The site on this target, a Roadblock/LAMTOR2 domain-containing protein from a Chloroflexota bacterium, poses a mixed chemical problem. A binder must pair with the backbone of an exposed strand, cover the partly greasy helix beside it, and accommodate a connecting loop rich in charge. Every structure and binding effect described here is predicted by computation rather than measured.

Target sequence: MAQTIAAQLDKTLNDFERNVPHVQATAVVSTDGLVIASRLPSDVEEDRIGAMGAAILSISTRSGRELERGEMVRVLIEGTEGYILIRSVGEYAILVALVEKEVRLGLLFYEAKKCIQLLREIL

Starting minibinder, 79 residues: DFQVIIKVHERDDKSYLLVFLYDKKTGKVLVRIYMEFNDPPDKVDPDALKDVFKLFAEFFGLKKFSVDPDSLFKFIEES

Predicted complex (target, then binder):
């Protein structure tokens, strides 16, 4: 018997975190801000990562439409303490990853692409 | 006092939107946003770009913003 969808999502996020050093938090978030799955440390609130993901998706989607640039593939936000990576998972969900500034971006992008492909098969 | 700087860049059949939140008082870039889109590049409509500036001004809570027209050409040359 296959694992539950929740278990499959958790395993996929866990594998991503294990393969990429310096990932602090991950979540799969619907376009409406609902957290579908997450692996969060105690200092990251689920409602906050959900709301943040939805807001970034909204502005990136609107920007793409205004400039006629198609669908958003990836958003990387660089702050003073690290990065937020957002990638689309099909039409109605996104992967959100909070990562430290020490992350190797090439590895992050490579492993995130693999993670997205698996998430699309589950969802 | 803050300024939003937006650059559009095209490479390999993809379009990138780079957004910088700049603190004019300290001279620091507080936030850098790199957005990747999957459609081939096309010319930028100035009215559409102005609308995107408004979206980011609202997103950052700013009442005024400026467009740097040279940023588009400079970024493309540097890439």

The binder's third strand runs along the target's strand from Val73 to Glu78, while its first helix lies against the target's helix from Ala55 to Leu67. Substitutions are always in the binder. Each step modifies the current lead, initially the starting design, and makes its substitutions together, so their separate effects remain uncertain.

How does the variant with Asp39 to Glu and Ala48 to Leu stack up against the current lead?

Prediction: Behind it. Glu39, in a loop, keeps the backbone hydrogen bond to the target's Arg69 and adds packing against it. Leu48, in the helix, meets the target's Glu66 as alanine does. These contacts do not explain the loss.

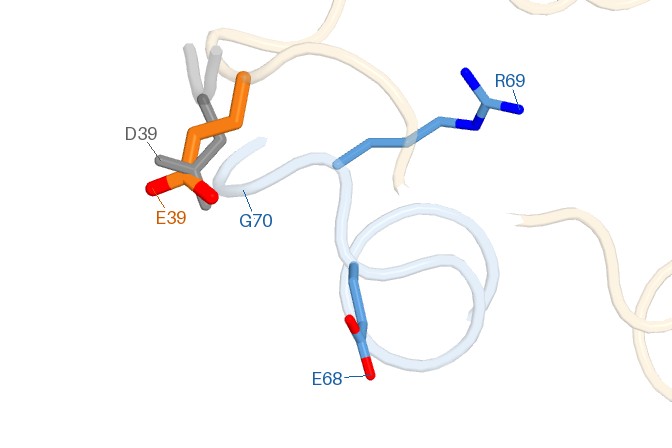
Asp39 to Glu near target Glu68, Arg69 and Gly70, with the old side chain gray, the new one orange and target residues blue. The close-ups each come from a single predicted structure, whose polar contacts are dashed; some don't hold up in repeat predictions, and the text doesn't count them.

Does combining Tyr34 to His with Phe59 to Met gain or lose affinity?

Prediction: It loses affinity, and no reliable pose emerges. In the lead, Tyr34 rests on the target's Leu76 and hydrogen-bonds to its Glu78, while Phe59 covers the target's Ala55 and Ile59. Replacing both six-membered rings may weaken the strand and helix contacts at once.

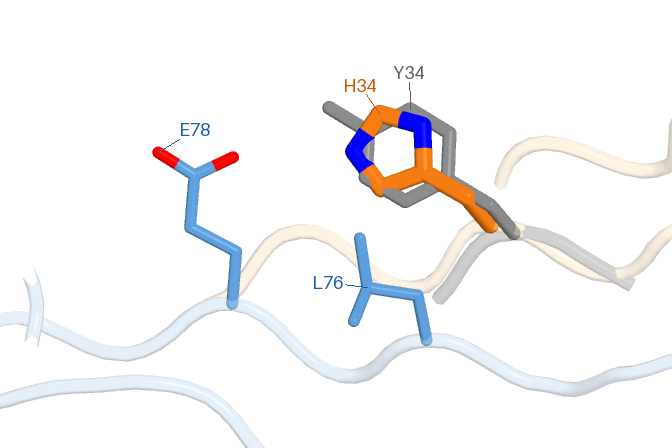
Tyr34 to His near target Leu76 and Glu78.

Where do Asp39 to Glu and Ala48 to Val leave the design?

Prediction: Behind the lead. Glu39 behaves as before. Val48 reaches the target's Leu67, but the binder's Leu49 loses that contact and its Glu10 loses a salt bridge to the target's Arg69. The branched side chain may merely displace existing packing.

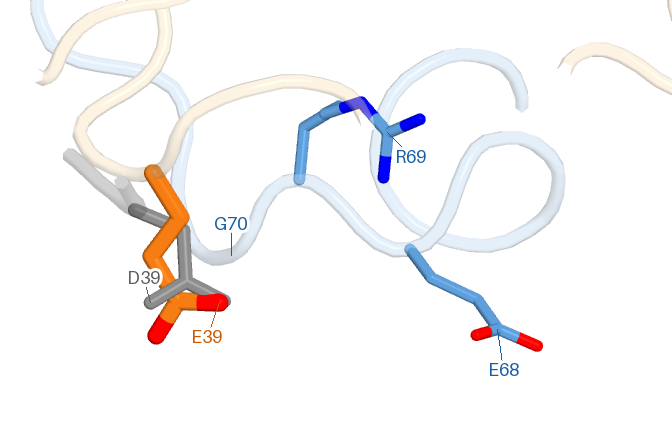
Asp39 to Glu near target Glu68, Arg69 and Gly70.

How do Leu17 to Ala and Leu55 to Gly compare with the lead?

Prediction: Behind it. Leu17, on the second strand, touches the target's Leu67, and Leu55, in the helix, touches its Ile59 and Arg62. Neither small replacement holds a contact, and the binder shifts. A new salt bridge from its Asp51 to the target's Arg62 apparently cannot repay the lost hydrophobic packing.

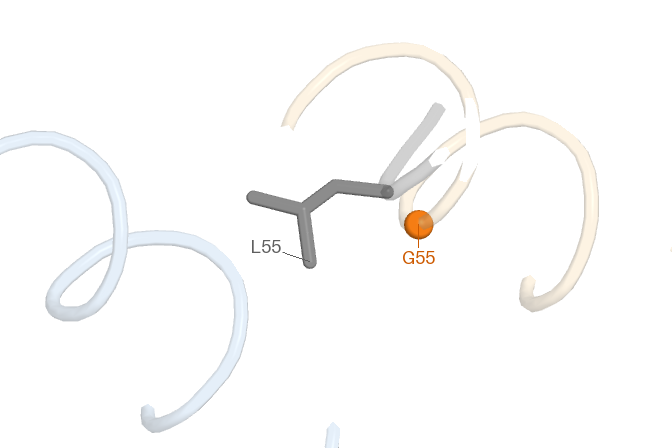
Leu55 to Gly, with the old binder laid onto the new pose and no target residue close enough to draw.

Is affinity gained or lost with Leu30 to Phe and Phe56 to Leu?

Prediction: Much is lost, and the pose is uncertain. Leu30 only grazes the target's Glu78 and Gly79, whereas Phe56 lies against its Ile59. Leucine may fill the latter space poorly, though added bulk at position 30 could also matter.

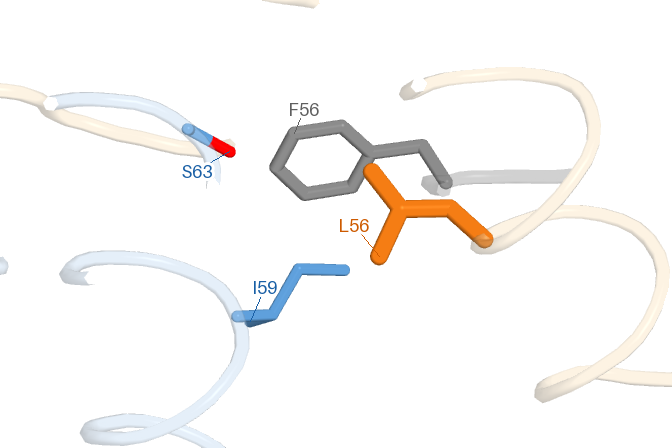
Phe56 to Leu, laid onto the earlier pose, near target Ile59 and Ser63.

Where does the design stand with Ala48 to Tyr and Phe56 to Met?

Prediction: Far behind, without a dependable pose. A large ring replaces the methyl group facing the target's Glu66, and a flexible chain replaces the ring on its Ile59. Crowding at one site and looser packing at the other are both plausible.

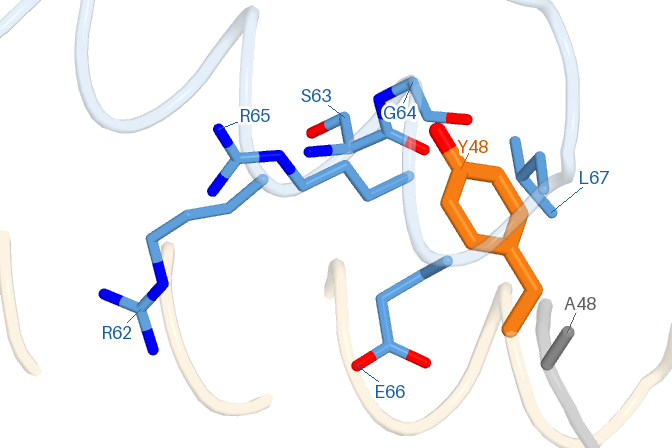
Ala48 to Tyr, laid onto the earlier pose, beside target Arg62 through Leu67.

How does Met35 to Ile with Phe56 to His measure up?

Prediction: Behind the lead. Ile35 retains methionine's contacts with the target's Ser60 and Val75. His56 still touches the target's Ile59 and adds a hydrogen bond to its Ser63. A polar ring may suit this greasy spot less well despite the extra bond.

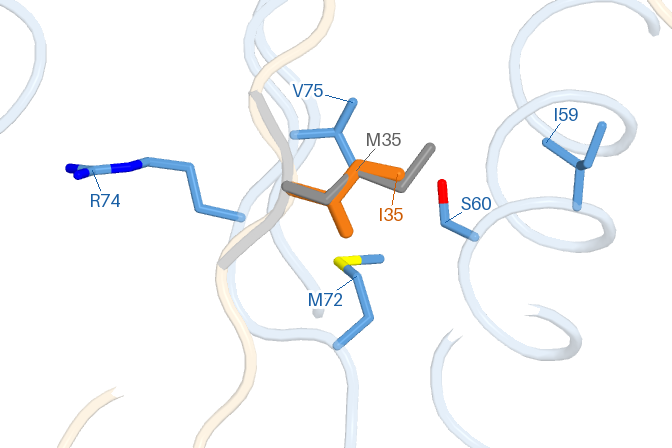
Met35 to Ile near target Ile59, Ser60 and Val75.

Do Phe37 to Leu and Phe59 to Ile strengthen or weaken binding?

Prediction: They weaken it greatly, and no pose can be trusted. In the lead, Phe37 fits among the target's Ser60, Gly64, Arg69, Glu71 and Met72, where helix meets loop. Smaller aliphatic groups probably cannot replace the broad rings there and at position 59.

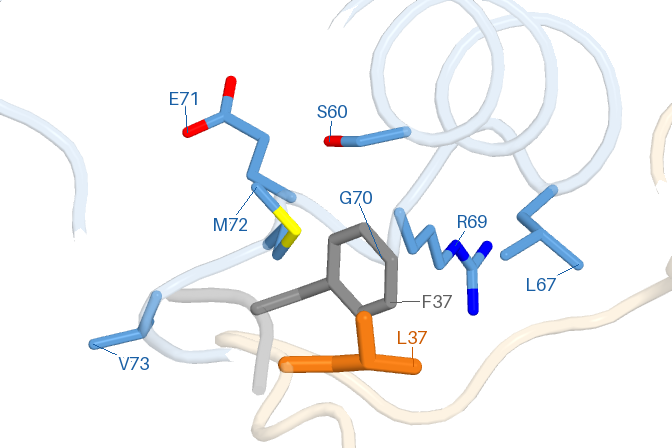
Phe37 to Leu near target Ser60, Arg69, Glu71 and Met72.

Where do Glu36 to Ile and Asp39 to His put the design?

Prediction: Level with the lead, which stays in place. Ile36 gives up a salt bridge to the target's Arg74 but keeps the backbone pairing. His39 bonds to the backbone of the target's Glu68 instead of Arg69. The binder's Asp42 gains a salt bridge to that arginine, while its Asn38 loses some contact with the target's Glu71. Gains and losses may cancel.

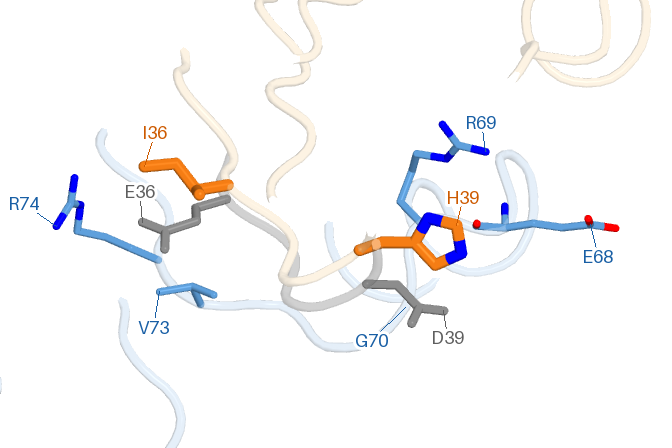
Glu36 to Ile and Asp39 to His near target Glu68, Arg69, Val73 and Arg74.

How does the variant with Lys43 to Arg and Val52 to Met fare?

Prediction: Behind the lead. Neither loop residue at position 43 makes a lasting contact. Met52 meets the target's Ser63, Glu66 and Leu67 as valine does, but the binder's Leu49 loses Leu67. The longer chain may disturb the fit between helices.

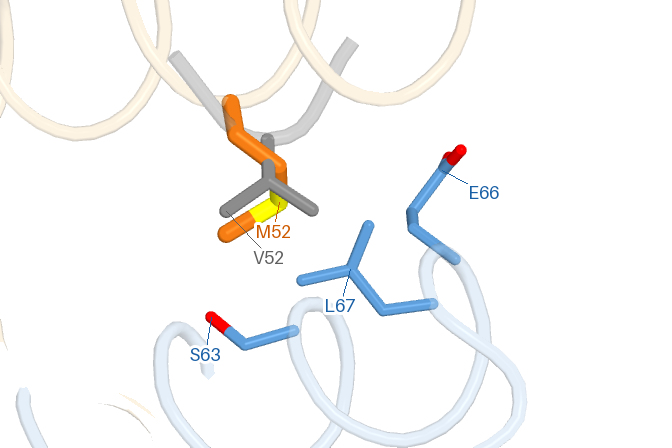
Val52 to Met near target Ser63, Glu66 and Leu67.

Does Lys43 to Gln with Phe56 to His raise or lower affinity?

Prediction: It lowers affinity. Gln43 stays clear of the target, and His56 again contacts the target's Ile59 and Ser63. A second loss with histidine, alongside a different partner, strengthens the inference that position 56 prefers a nonpolar ring.

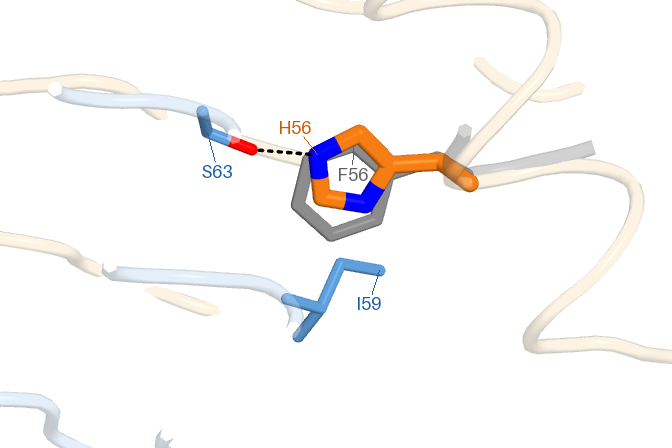
Phe56 to His near target Ile59 and Ser63.

Where do Arg32 to His and Asn38 to Tyr stand against the lead?

Prediction: Far behind, with no convincing pose. These residues hold opposite ends of the paired strand: Arg32 bonds to the target's Glu78 through backbone and side chain, and Asn38 bonds to the backbone of its Glu71. Two rings may loosen both ends.

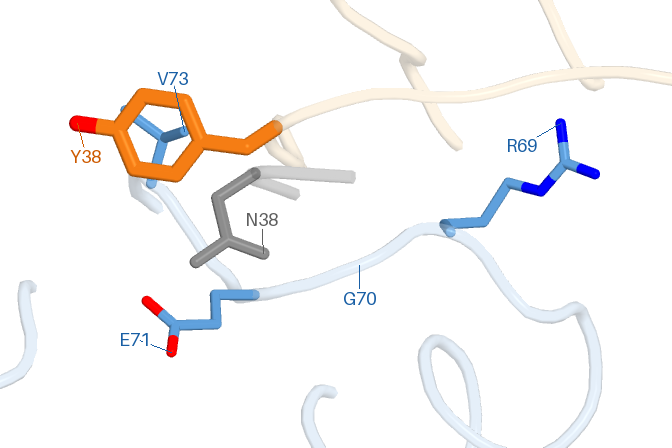
Asn38 to Tyr near target Arg69, Gly70, Glu71 and Val73.

How does Leu30 to Tyr with Asp42 to Ile stack up?

Prediction: Behind the lead, and the pose is unresolved. Leu30 is peripheral and Asp42, in the loop, has no persistent target contact, so the contacts offer little explanation. Both rings tried at position 30 do, however, accompany an uncertain pose.

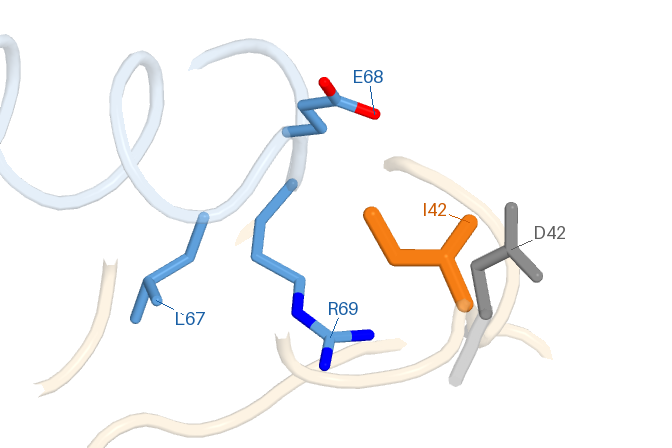
Asp42 to Ile near target Leu67, Glu68 and Arg69.

Do Arg32 to Tyr and Tyr34 to Trp gain or lose affinity?

Prediction: They lose affinity. Backbone pairing survives, and Trp34 adds packing on the target's Arg74. However, both side-chain links to the target's Glu78 disappear: the salt bridge from Arg32 and the hydrogen bond from Tyr34. That carboxylate may need at least one polar partner.

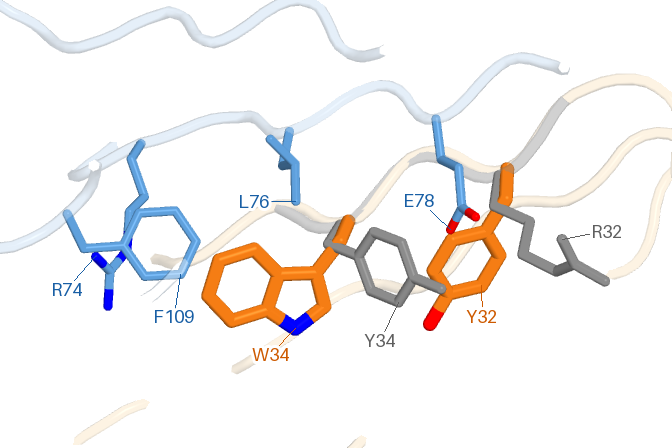
Arg32 to Tyr and Tyr34 to Trp near target Arg74, Leu76, Glu78 and Phe109.

Where do Arg32 to Lys and Glu36 to Arg leave the design?

Prediction: Ahead, and this variant becomes the current lead. Both residues keep their backbone bonds and packing, yet Lys32 lacks the salt bridge to the target's Glu78, and Arg36 trades one with the target's Arg74 for like-charge proximity. The contacts do not account for the gain, but suggest that these salt bridges are dispensable.

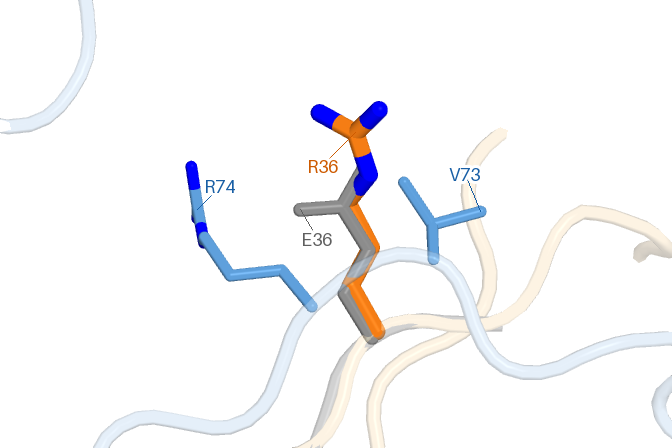
Glu36 to Arg near target Val73 and Arg74.

How do Arg36 to His and Phe59 to Tyr compare with the current lead?

Prediction: Far behind, with no reliable pose. Arg36 pairs with the target's Val73 and Arg74, which histidine's backbone could in principle also do. Tyr59 brings a hydroxyl toward the target's nonpolar Ala55 and Ile59, a plausible cost, though either substitution may be responsible.

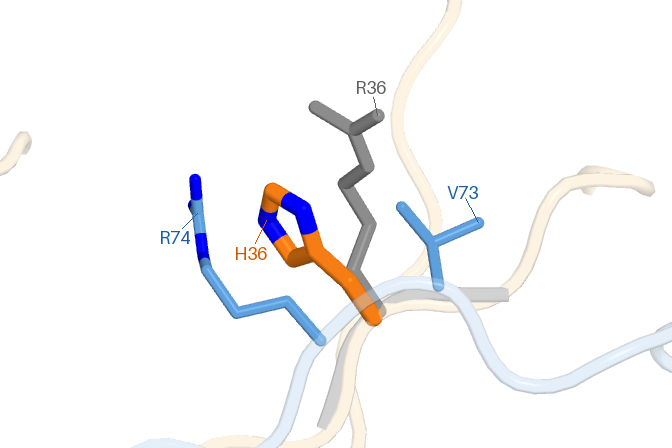
Arg36 to His near target Val73 and Arg74.

Is affinity gained or lost with Glu10 to Asn and Asp39 to Lys?

Prediction: It is gained, and both substitutions join the lead. Glu10, on the first strand, has no steady contact by this step, whereas Asn10 hydrogen-bonds to the target's Arg69. Lys39 keeps the backbone bond to that arginine and adds packing on the target's Gly70. Removing two negative charges may also suit a loop bearing glutamates.

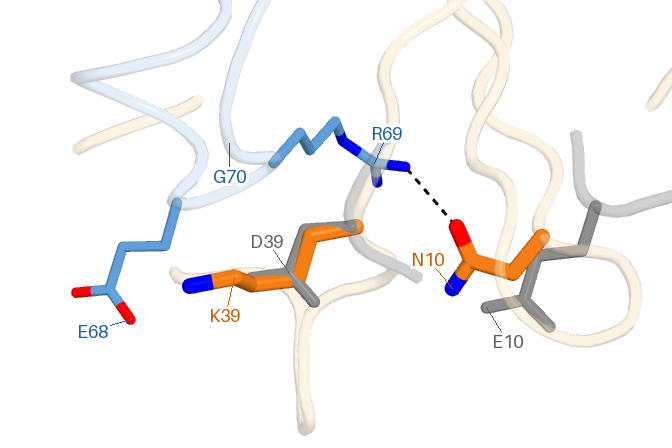
Glu10 to Asn and Asp39 to Lys near target Glu68, Arg69 and Gly70.

Where does the design stand with Arg36 to Ile and Phe56 to Gly?

Prediction: Far behind, and its pose is doubtful. Ile36 removes a positive charge near the target's Arg74 and Arg87, and appears in an earlier variant that holds level. Suspicion therefore falls on Gly56, which offers the target's Ile59 no side chain and can destabilize a helix.

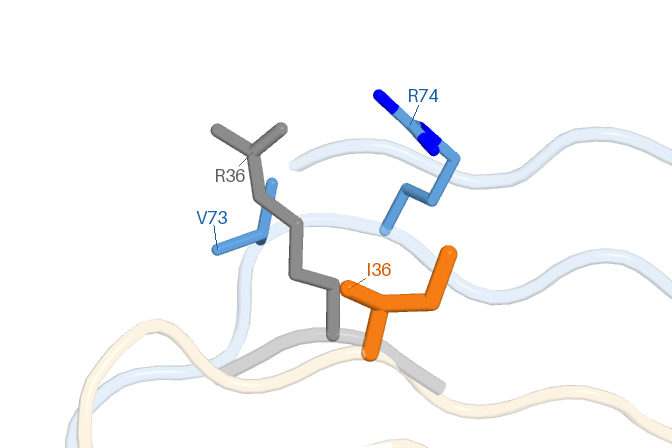
Arg36 to Ile near target Val73 and Arg74.

How does the variant with Pro41 to Glu and Lys43 to Tyr measure up?

Prediction: Ahead, making it the new lead. Pro41 only packs against the target's Arg69, and Lys43 has no stable contact. Both new loop residues form hydrogen bonds involving backbone with that arginine. These may outweigh Glu41's closeness to the target's Glu68 and the lost contact between the binder's Phe59 and the target's Ala55.

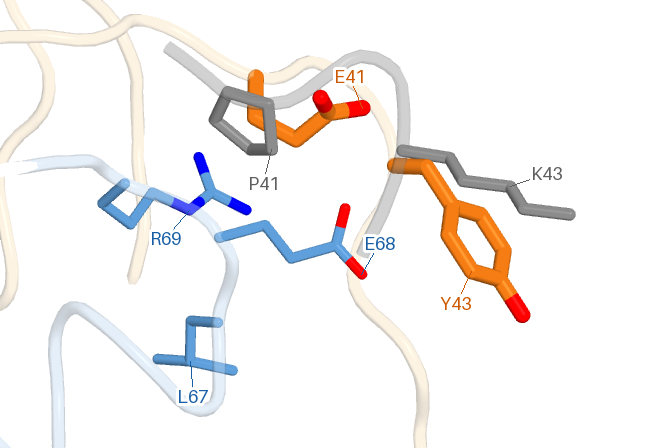
Pro41 to Glu and Lys43 to Tyr near target Leu67, Glu68 and Arg69.

This lead is the best design overall, with a confidently modelled interface and predicted binding far better than the start. It carries Glu10 to Asn, Arg32 to Lys, Glu36 to Arg, Asp39 to Lys, Pro41 to Glu and Lys43 to Tyr.

Final sequence: DFQVIIKVHNRDDKSYLLVFLYDKKTGKVLVKIYMRFNKPEDYVDPDALKDVFKLFAEFFGLKKFSVDPDSLFKFIEES

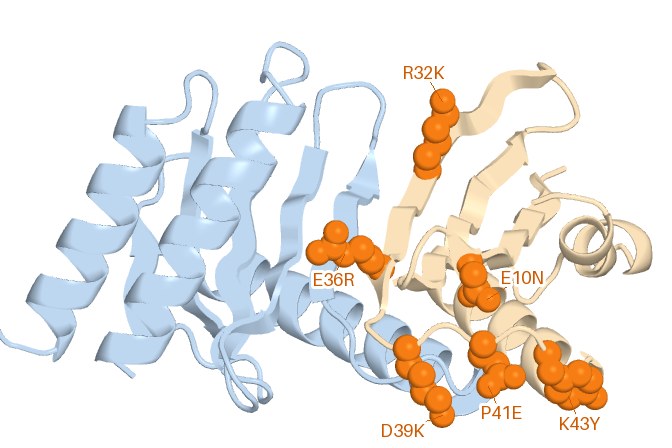
The final complex, with the target pale blue, the binder pale orange and side chains that differ from the start as orange spheres.

The predictions favor a binder whose positions 32, 34, 36 and 38 pair with the target's backbone from Glu78 to Glu71. Long, flexible basic side chains suit 32 and 36, Tyr34 supplies a polar partner for the target's Glu78, and Asn38 secures the other end. They also favor a nonpolar core, with the binder's Phe37 at the target's helix-loop junction and its Leu17, Met35, Val52, Leu55, Phe56 and Phe59 against the target's helix. Around the target's Arg69, they reward hydrogen bonds from binder positions 10, 39, 41 and 43.

Although paired substitutions leave individual causes uncertain, the predictions argue against replacing those phenylalanines, trimming those leucines, enlarging positions 48 or 52, or placing rings at 30 or 32. Preserving a salt bridge appears to matter less here than keeping the backbone paired and the hydrophobic surface covered.